The target is an HTH asnC-type domain-containing protein from Candidatus Lokiarchaeota.

Target sequence: MDKIDMKLLAAMEENARISLKNLARDLNVKTSTIYHRLHKLRESNILERYTIVINPHEIGLTTHKLLAIRLKKMVIGKLDSMFLESFAKYISEQYDEVLFISVGDDDQIHCIATFRDEEHAADFLEEFQKNPYIDTIITIGLTNIFKGQKLFQFIESLLKPEEQGEYFDDDEEDEVNLDDEEQDENLSEVFF

Starting minibinder: MSDKKDYEKRKKEAEEKHDAFLEQLVKNLEKSKDGKISPEIKKEYAEKLLEIFKELHKELKELQ

Predicted complex (target, then binder):
């Protein structure tokens, strides 16, 4: 990955709808060079996918928490580090409210989670406390988000439970075909 | 029995079943030792742990 690739990624991270002609001019390269570099970045999995940045407040995600989760000392012993990491992966896969999760060097699991309100957060924490492997949860309310908006994404927990997963199946198959055939076109035409 | 006492009994049974799975997993890991755990074996046991946690979660949720 060279300096042209890095500048391309930076420009697209700022605005993925940027004109390829304007980007080629700004980088002093041909438009065909931009297409080739993007293709290679996707094939190497450096550019994994295109997504959007949302404003969480405007979609009803207004309650944010920082969590520090300590697991009970395991009688199992030999699984300590694997247990902690597998439990963090379980949380990551099970709860769409969790936007960031990692294992700290303090042997705790650290999360940033978002919720529609304090009642949603309380219900989430109540469910966590029922898990027999959790010892303690330290919860800190976060108010304003000054950086890190890219972590925020739509979560299905904004929907009522009976509406979740209900409406996506039949109308979305055409998008898969578009993704395969229009990769380069979509870069210049997406969201225009 | 009251519904709450029956719930607590079933919850305890689910937890004990999954603790038994964890104990068996540890025994199998200790049998495969030469003082080394290969990356493939480590991944296998991590995936089994994940499945144990997911199954316990599902069972506890169904009891409510």
């Amino acid at each position: 990955m060279d300096k042209i690739d890095m500048k391309l990624l930076a420009a697209m991270e700022e605005n993925a709808r940027i004109s390829l002609k304007n980007l080629a001019r700004d980088l002093n390269v041909k438009t065909s060079t931009i297409y080739h570099r993007l293709h290679k970045l996707r094939e190497s999995n450096i550019l994994e996918r295109y997504t959007i940045v949302i404003n969480p407040h405007e979609i009803g995600l207004t309650t944010h928490k920082l969590l520090a989760i300590r697991l009970k000392k395991m009688v199992i012993g030999k699984l300590d580090s694997m247990f902690l990491e597998s439990f963090a992966k379980y949380i990551s896969e099970q709860y769409d409210e969790v936007l960031f999760i990692s294992v700290g060097d303090d042997d705790q699991i650290h999360c940033i989670a978002t919720f529609r309100d304090e009642e949603h957060a309380a219900d989430f924490l109540e469910e966590f406390q029922k898990n027999p492997y959790i010892d303690t949860i330290i919860t800190i309310g976060l108010t304003n988000i000054f950086k890190g908006q890219k972590l925020f994404q739509f979560i299905e927990s904004l929907l009522k439970p009976e509406e979740q997963g209900e409406y996506f199946d039949d109308d979305e198959e055409d998008e898969v075909n578009l993704d395969d055939e229009e990769q380069d076109e979509n870069l210049s035409e997406v969201f225009f | 029995m009251s519904d709450k006492k029956d719930y607590e009994k079933r919850k305890k049974e689910a937890e004990e079943k999954h603790d038994a799975f964890l104990e068996q997993l540890v025994k199998n890991l200790e049998k495969s030792k030469d003082g080394k755990i290969s990356p493939e074996i480590k991944k296998e046991y991590a995936e089994k742990l994940l499945e144990i946690f997911k199954e316990l979660h599902k069972e506890l949720k169904e009891l409510q």

None of these binders has been made or tested, so all structures and binding outcomes are computed predictions.

Does Glu15Pro/Val26Ala/Tyr45Glu/Leu60Trp help or hurt the starting binder? It hurts predicted binding badly, and no reliable complex emerges. Originally, binder Glu15 rests against target Pro132 and Val26 against target Ile76 and Leu79, while Tyr45 and Leu60 only graze the surface. Proline may disrupt the first helix and alanine may leave a hydrophobic gap, but no edit can be singled out.

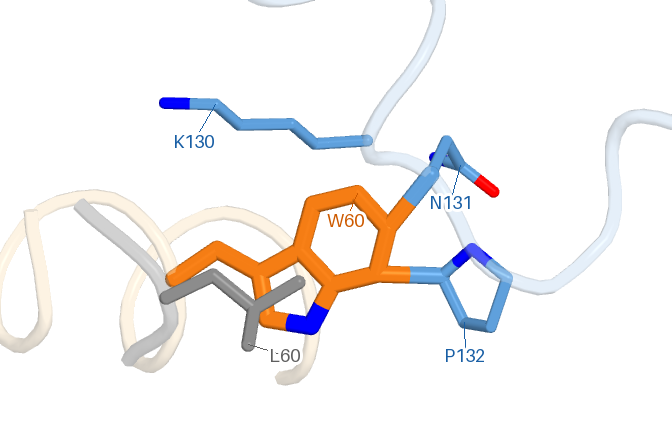
Leu60Trp near target Lys130, Asn131 and Pro132, with the old side chain gray, the new one orange and target residues blue. Each close-up shows one of several predicted models, with close polar atoms joined by dashes; only those that persist from model to model count as bonds in the text.

Say we put Leu22Thr/Lys42Phe/Leu50Ala/Leu56Ile into the starting binder. Gain, loss, or no real change? A large predicted loss, with the binder's placement uncertain. All four original residues touch the target: Leu22 at its Phe83 and Tyr133, Lys42 at its Met82, Leu50 at its Lys89 and Tyr90, and Leu56 at its Pro132 and Tyr133. Shrinking or reshaping three leucines together plausibly spoils the nonpolar fit.

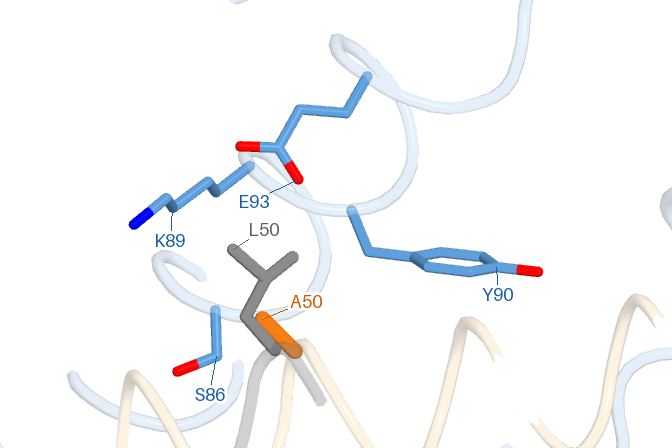
Leu50Ala beside target Ser86, Lys89, Tyr90 and Glu93.

Does Leu49Trp/Lys54Glu/Leu60Phe/Lys61Gly strengthen or weaken the complex? It greatly weakens the modelled complex, leaving no trustworthy structure. The edits remove the lysines that form salt bridges with target Glu93 and Glu127. Tryptophan may also be too bulky where binder Leu49 fits among target Leu79, Met82, Phe83 and Ser86, though these effects cannot be separated.

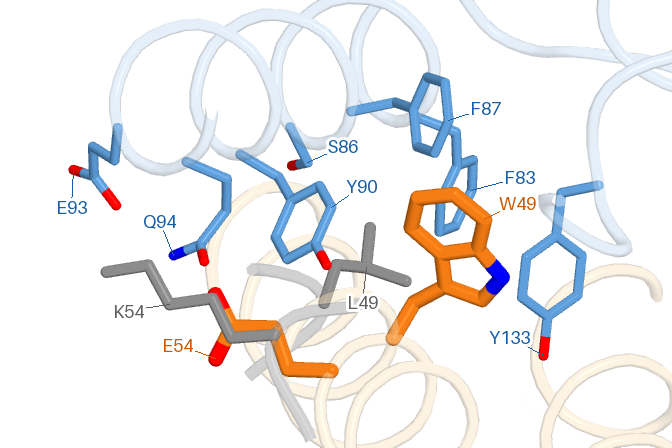
Leu49Trp/Lys54Glu with target residues including Phe83, Ser86, Tyr90 and Glu93.

Is Leu56Ala bad news for binding? Yes, predicted binding suffers severely, and the binder has no dependable placement. Leu56, on the binder's second helix, lies against the rings of target Pro132 and Tyr133. Alanine's methyl group is probably too short to cover them, which suggests that this small hydrophobic contact is an anchor.

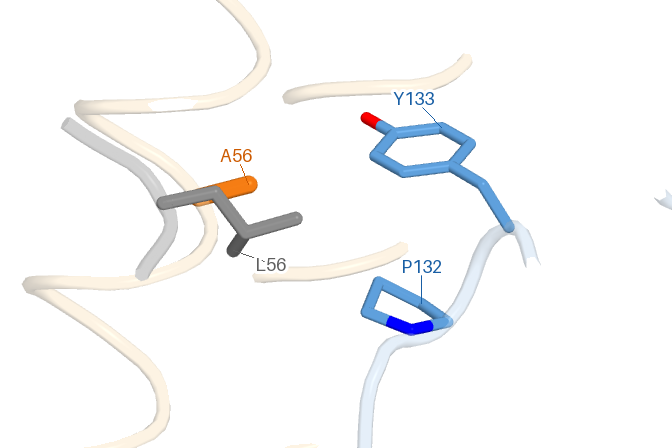
Leu56Ala beside target Pro132 and Tyr133.

Does Glu30Trp/Lys42Ser/Leu49Asn/Lys54Tyr help or hurt? It is predicted to hurt greatly, with no convincing bound arrangement. Binder Glu30 only brushes target Lys78, but Lys42 contacts target Met82 and Lys54 pairs with target Glu93. Losing those lysines could be costly, as could replacing Leu49 with a polar amide in largely hydrophobic surroundings.

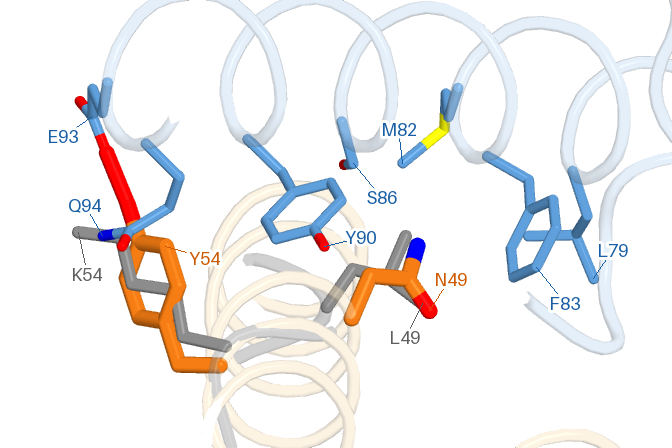
Leu49Asn/Lys54Tyr with target residues including Leu79, Met82, Phe83 and Glu93.

Suppose the binder carries Tyr7Gln/Leu22Trp/Lys54His/His57Tyr. Gain, loss, or no real change? A heavy computed loss, and the new contacts are unresolved. Larger rings may not fit where binder Leu22 meets target Phe83 and Tyr133, or where His57 hydrogen-bonds to target Tyr90. Mostly neutral histidine is also a poor substitute for lysine opposite target Glu93. Any of these could contribute.

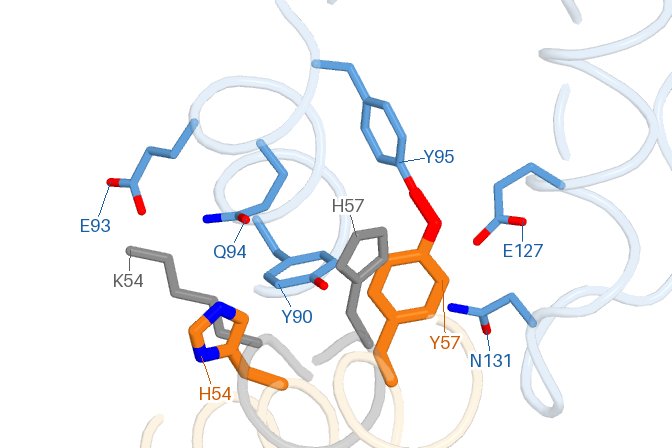
His57Tyr/Lys54His with target residues including Tyr90, Glu93 and Gln94.

Does Tyr7Glu strengthen or weaken the complex? It weakens it in the prediction. Tyr7, early in the binder's first helix, only skims target Lys130, and glutamate finds no lasting partner despite its complementary charge. Binder Leu29 even gains a contact with target Leu79, so the contacts do not explain the decline.

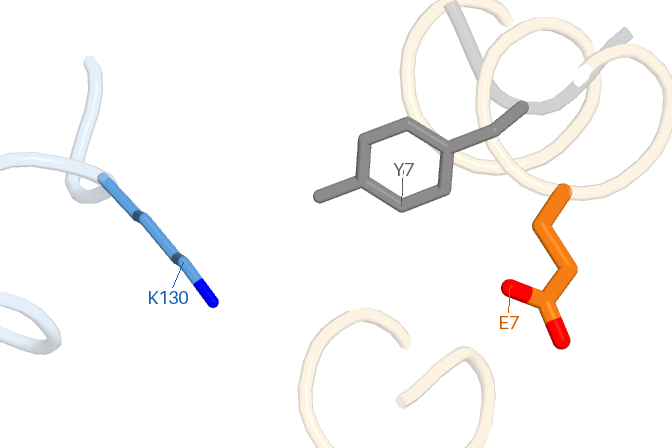
Tyr7Glu near target Lys130.

Is Leu49His/Gln64Tyr bad news for binding? Yes, expected binding falls sharply, and no clear complex forms in the model. The binder's terminal Gln64 hardly reaches target Lys130, whereas Leu49 sits against target Leu79, Met82, Phe83 and Ser86. A polar ring in that patch is the likelier cause, although it is not tested alone.

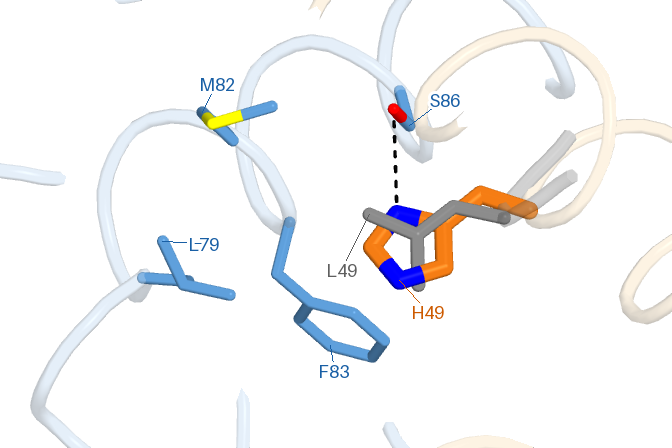
Leu49His among target Leu79, Met82, Phe83 and Ser86.

Does Lys11Tyr/Lys42Arg help or hurt? It helps predicted binding, and this variant replaces the starting design as the running best. Where binder Lys11 merely grazes target Lys130, tyrosine hydrogen-bonds to that residue's backbone and leans on both it and target Pro132. Arg42 keeps the contact with target Met82, adding a hydrogen bond to target Ser81 and a salt bridge to target Glu85, as suits its broad guanidinium group. Binder Leu29 also meets target Leu79. Either edit, or both, may be responsible.

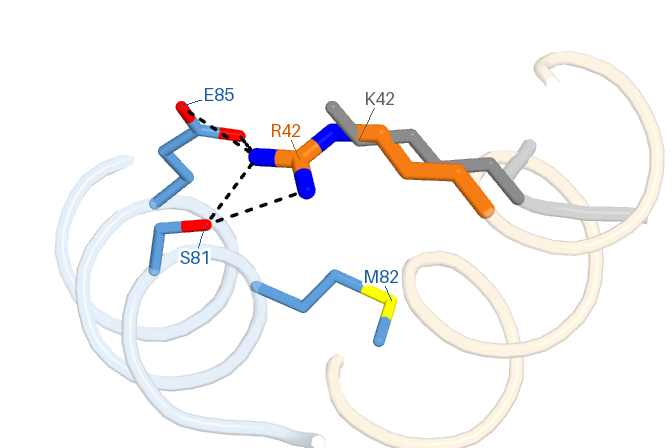
Lys42Arg beside target Ser81, Met82 and Glu85.

Say we add Leu22Arg to the running best. Gain, loss, or no real change? A large predicted loss. Leucine touches target Phe83 and Tyr133, whereas arginine lies against target Met74. Some contacts appear elsewhere, but binder Asp19 and Arg42 lose their hydrogen bonds to target Tyr133 and Ser81, and Val26 leaves target Leu79. The aromatic patch seems unable to accommodate a long, charged side chain.

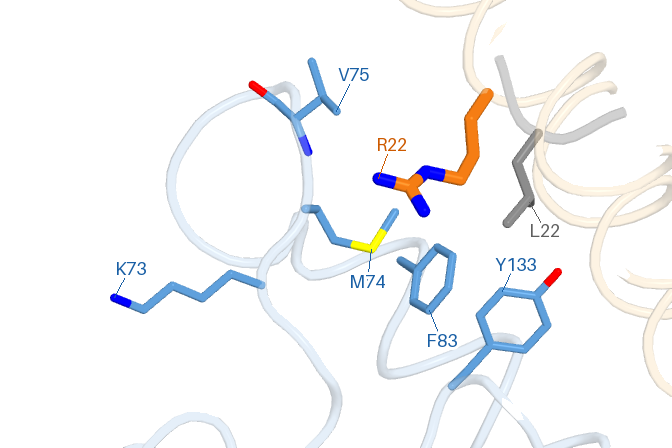
Leu22Arg with target residues including Met74, Phe83 and Tyr133.

Does Asp19Asn strengthen or weaken the complex? It strengthens the modelled complex and is carried forward. Both side chains hydrogen-bond from the first helix to target Tyr133, so the contacts alone give no explanation. One possibility is that a neutral amide sheds water more cheaply than a carboxylate on binding.

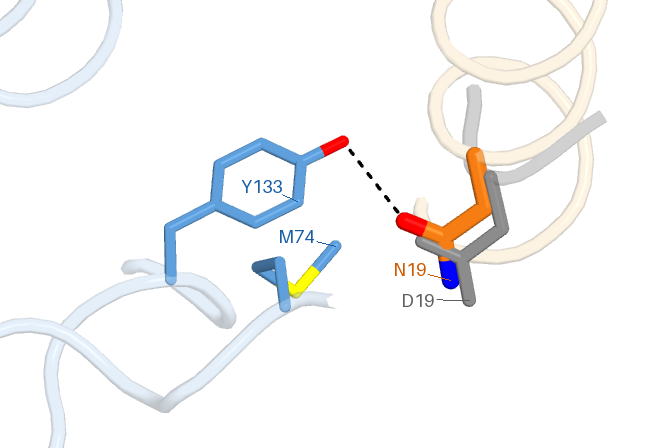
Asp19Asn near target Met74 and Tyr133.

Is Leu49Thr bad news for binding? Yes, predicted binding suffers greatly. Threonine hydrogen-bonds to target Ser86 but gives up leucine's packing against target Leu79, Met82 and Phe83. Binder Leu22 and Ile37 also lose touch with target Phe83 and Lys78, respectively. One hydrogen bond apparently cannot repay the lost hydrophobic burial.

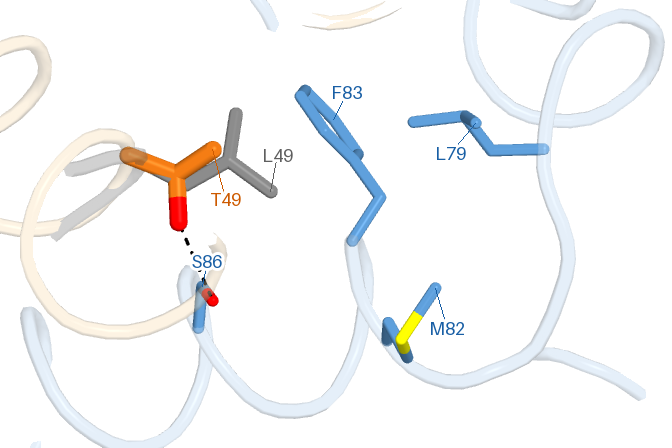
Leu49Thr among target Leu79, Met82, Phe83 and Ser86.

Does His18Ser/Glu23Arg/Asn28Asp/Ala46Lys help or hurt? It helps computed binding, and all four edits join the running best. Binder Ser18 hydrogen-bonds to target Tyr133, which histidine scarcely touches. Lys46 retains alanine's backbone hydrogen bond to target Ser86, while its long side chain lies along target Met82 and pairs with target Glu85. Binder Leu22 trades target Tyr133 for Ile76. Positions 23 and 28 make no persistent target contact before or after, so Ser18 and Lys46 are the likelier contributors, though neither is isolated.

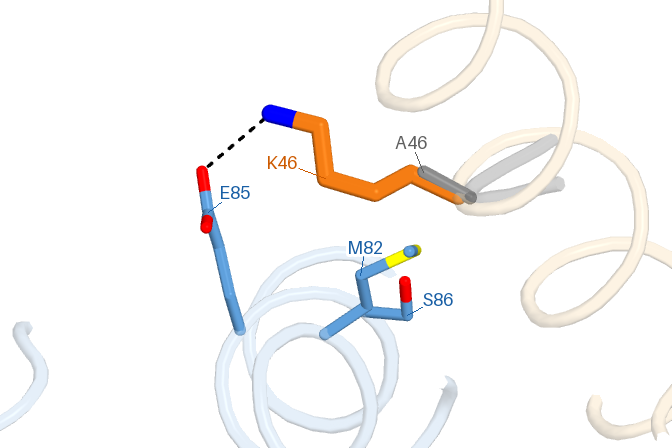
Ala46Lys beside target Met82, Glu85 and Ser86.

Suppose we introduce Phe53Ile/His57Met. Gain, loss, or no real change? A predicted loss. Binder Ile53 keeps phenylalanine's contacts with target Phe83, Ser86, Phe87 and Tyr90 but misses Tyr133. Met57 still touches target Tyr90, yet lacks histidine's hydrogen bonds to target Tyr90 and Gln94 and its packing against Gln94 and Tyr95. Shorter reach and lost polar bonds may both matter.

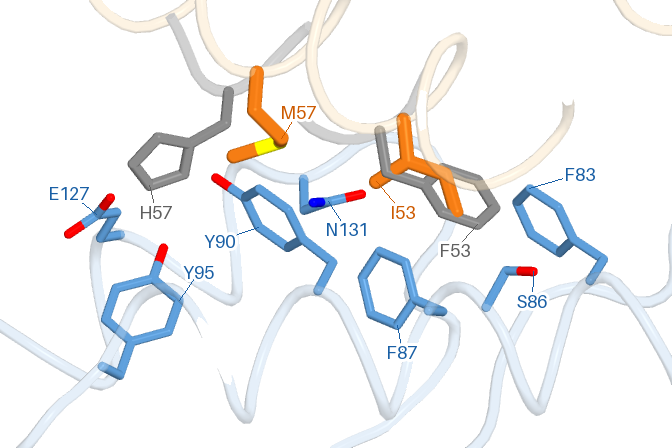
Phe53Ile/His57Met with target residues including Phe83, Phe87, Tyr90 and Tyr95.

Does Phe53Asn strengthen or weaken the complex? It drastically weakens the predicted complex, whose geometry becomes uncertain. Binder Phe53 occupies a site lined by target Phe83, Phe87, Tyr90 and Tyr133. A small polar amide probably cannot fill it, consistent with the milder loss in the variant carrying nonpolar isoleucine.

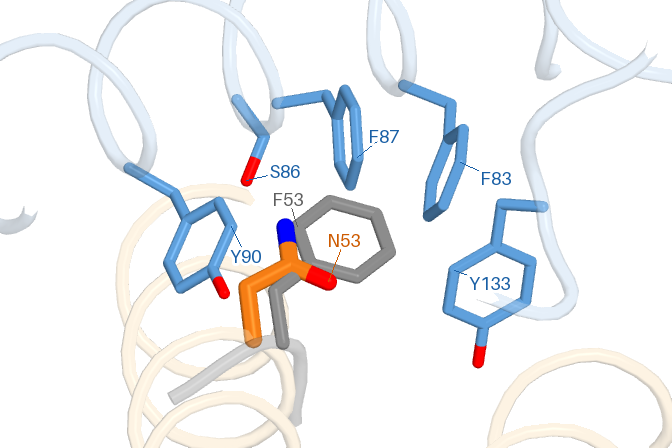
Phe53Asn among target Phe83, Ser86, Phe87, Tyr90 and Tyr133.

Is Ser32Glu/Leu60Ile bad news for binding? No, the prediction is about neutral, and the running best stays unchanged. Binder position 32 has no stable target partner either way. Ile60 settles against target Lys130, where leucine lightly touches Lys130, Asn131 and Pro132, and binder Leu22 swaps target Ile76 for Tyr133. These small exchanges appear to balance.

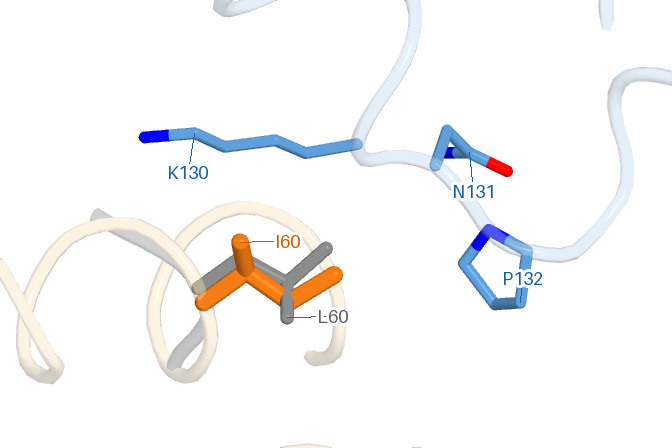
Leu60Ile near target Lys130, Asn131 and Pro132.

The best design overall carries Lys11Tyr/His18Ser/Asp19Asn/Glu23Arg/Asn28Asp/Lys42Arg/Ala46Lys and is predicted to bind far better than the start.

Final sequence: MSDKKDYEKRYKEAEEKSNAFLRQLVKDLEKSKDGKISPEIRKEYKEKLLEIFKELHKELKELQ

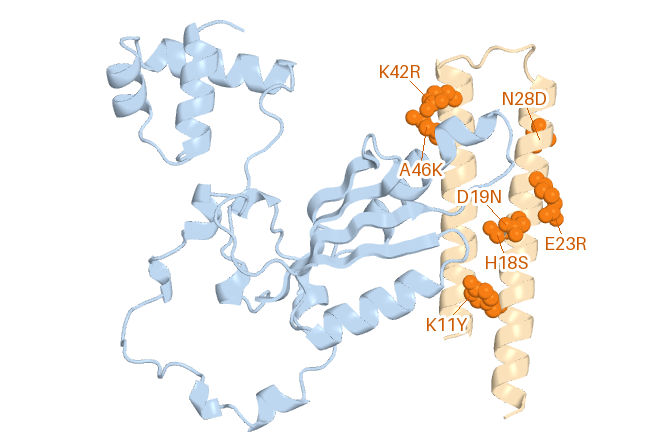
The final complex, with the target pale blue, the binder pale orange and side chains that differ from the start as orange spheres.

Against this target, the predictions favor a closely fitted hydrophobic core: binder Leu49 on target Leu79, Met82 and Phe83, Phe53 in the aromatic site, Leu22 beside target Phe83, and Leu56 on target Pro132 and Tyr133. Around it, they favor designs with hydrogen-bonding side chains: Tyr11 for the backbone of target Lys130, Ser18 and neutral Asn19 for target Tyr133, and His57 for target Tyr90 and Gln94. Positive charges complete the modelled interface, with Arg42 and Lys46 facing target Glu85, Lys54 facing target Glu93 and Lys61 facing target Glu127. Of these surrounding positions, only 19 is tested alone. The clearest things to avoid are smaller, polar or charged replacements in the core, even when they offer a new hydrogen bond.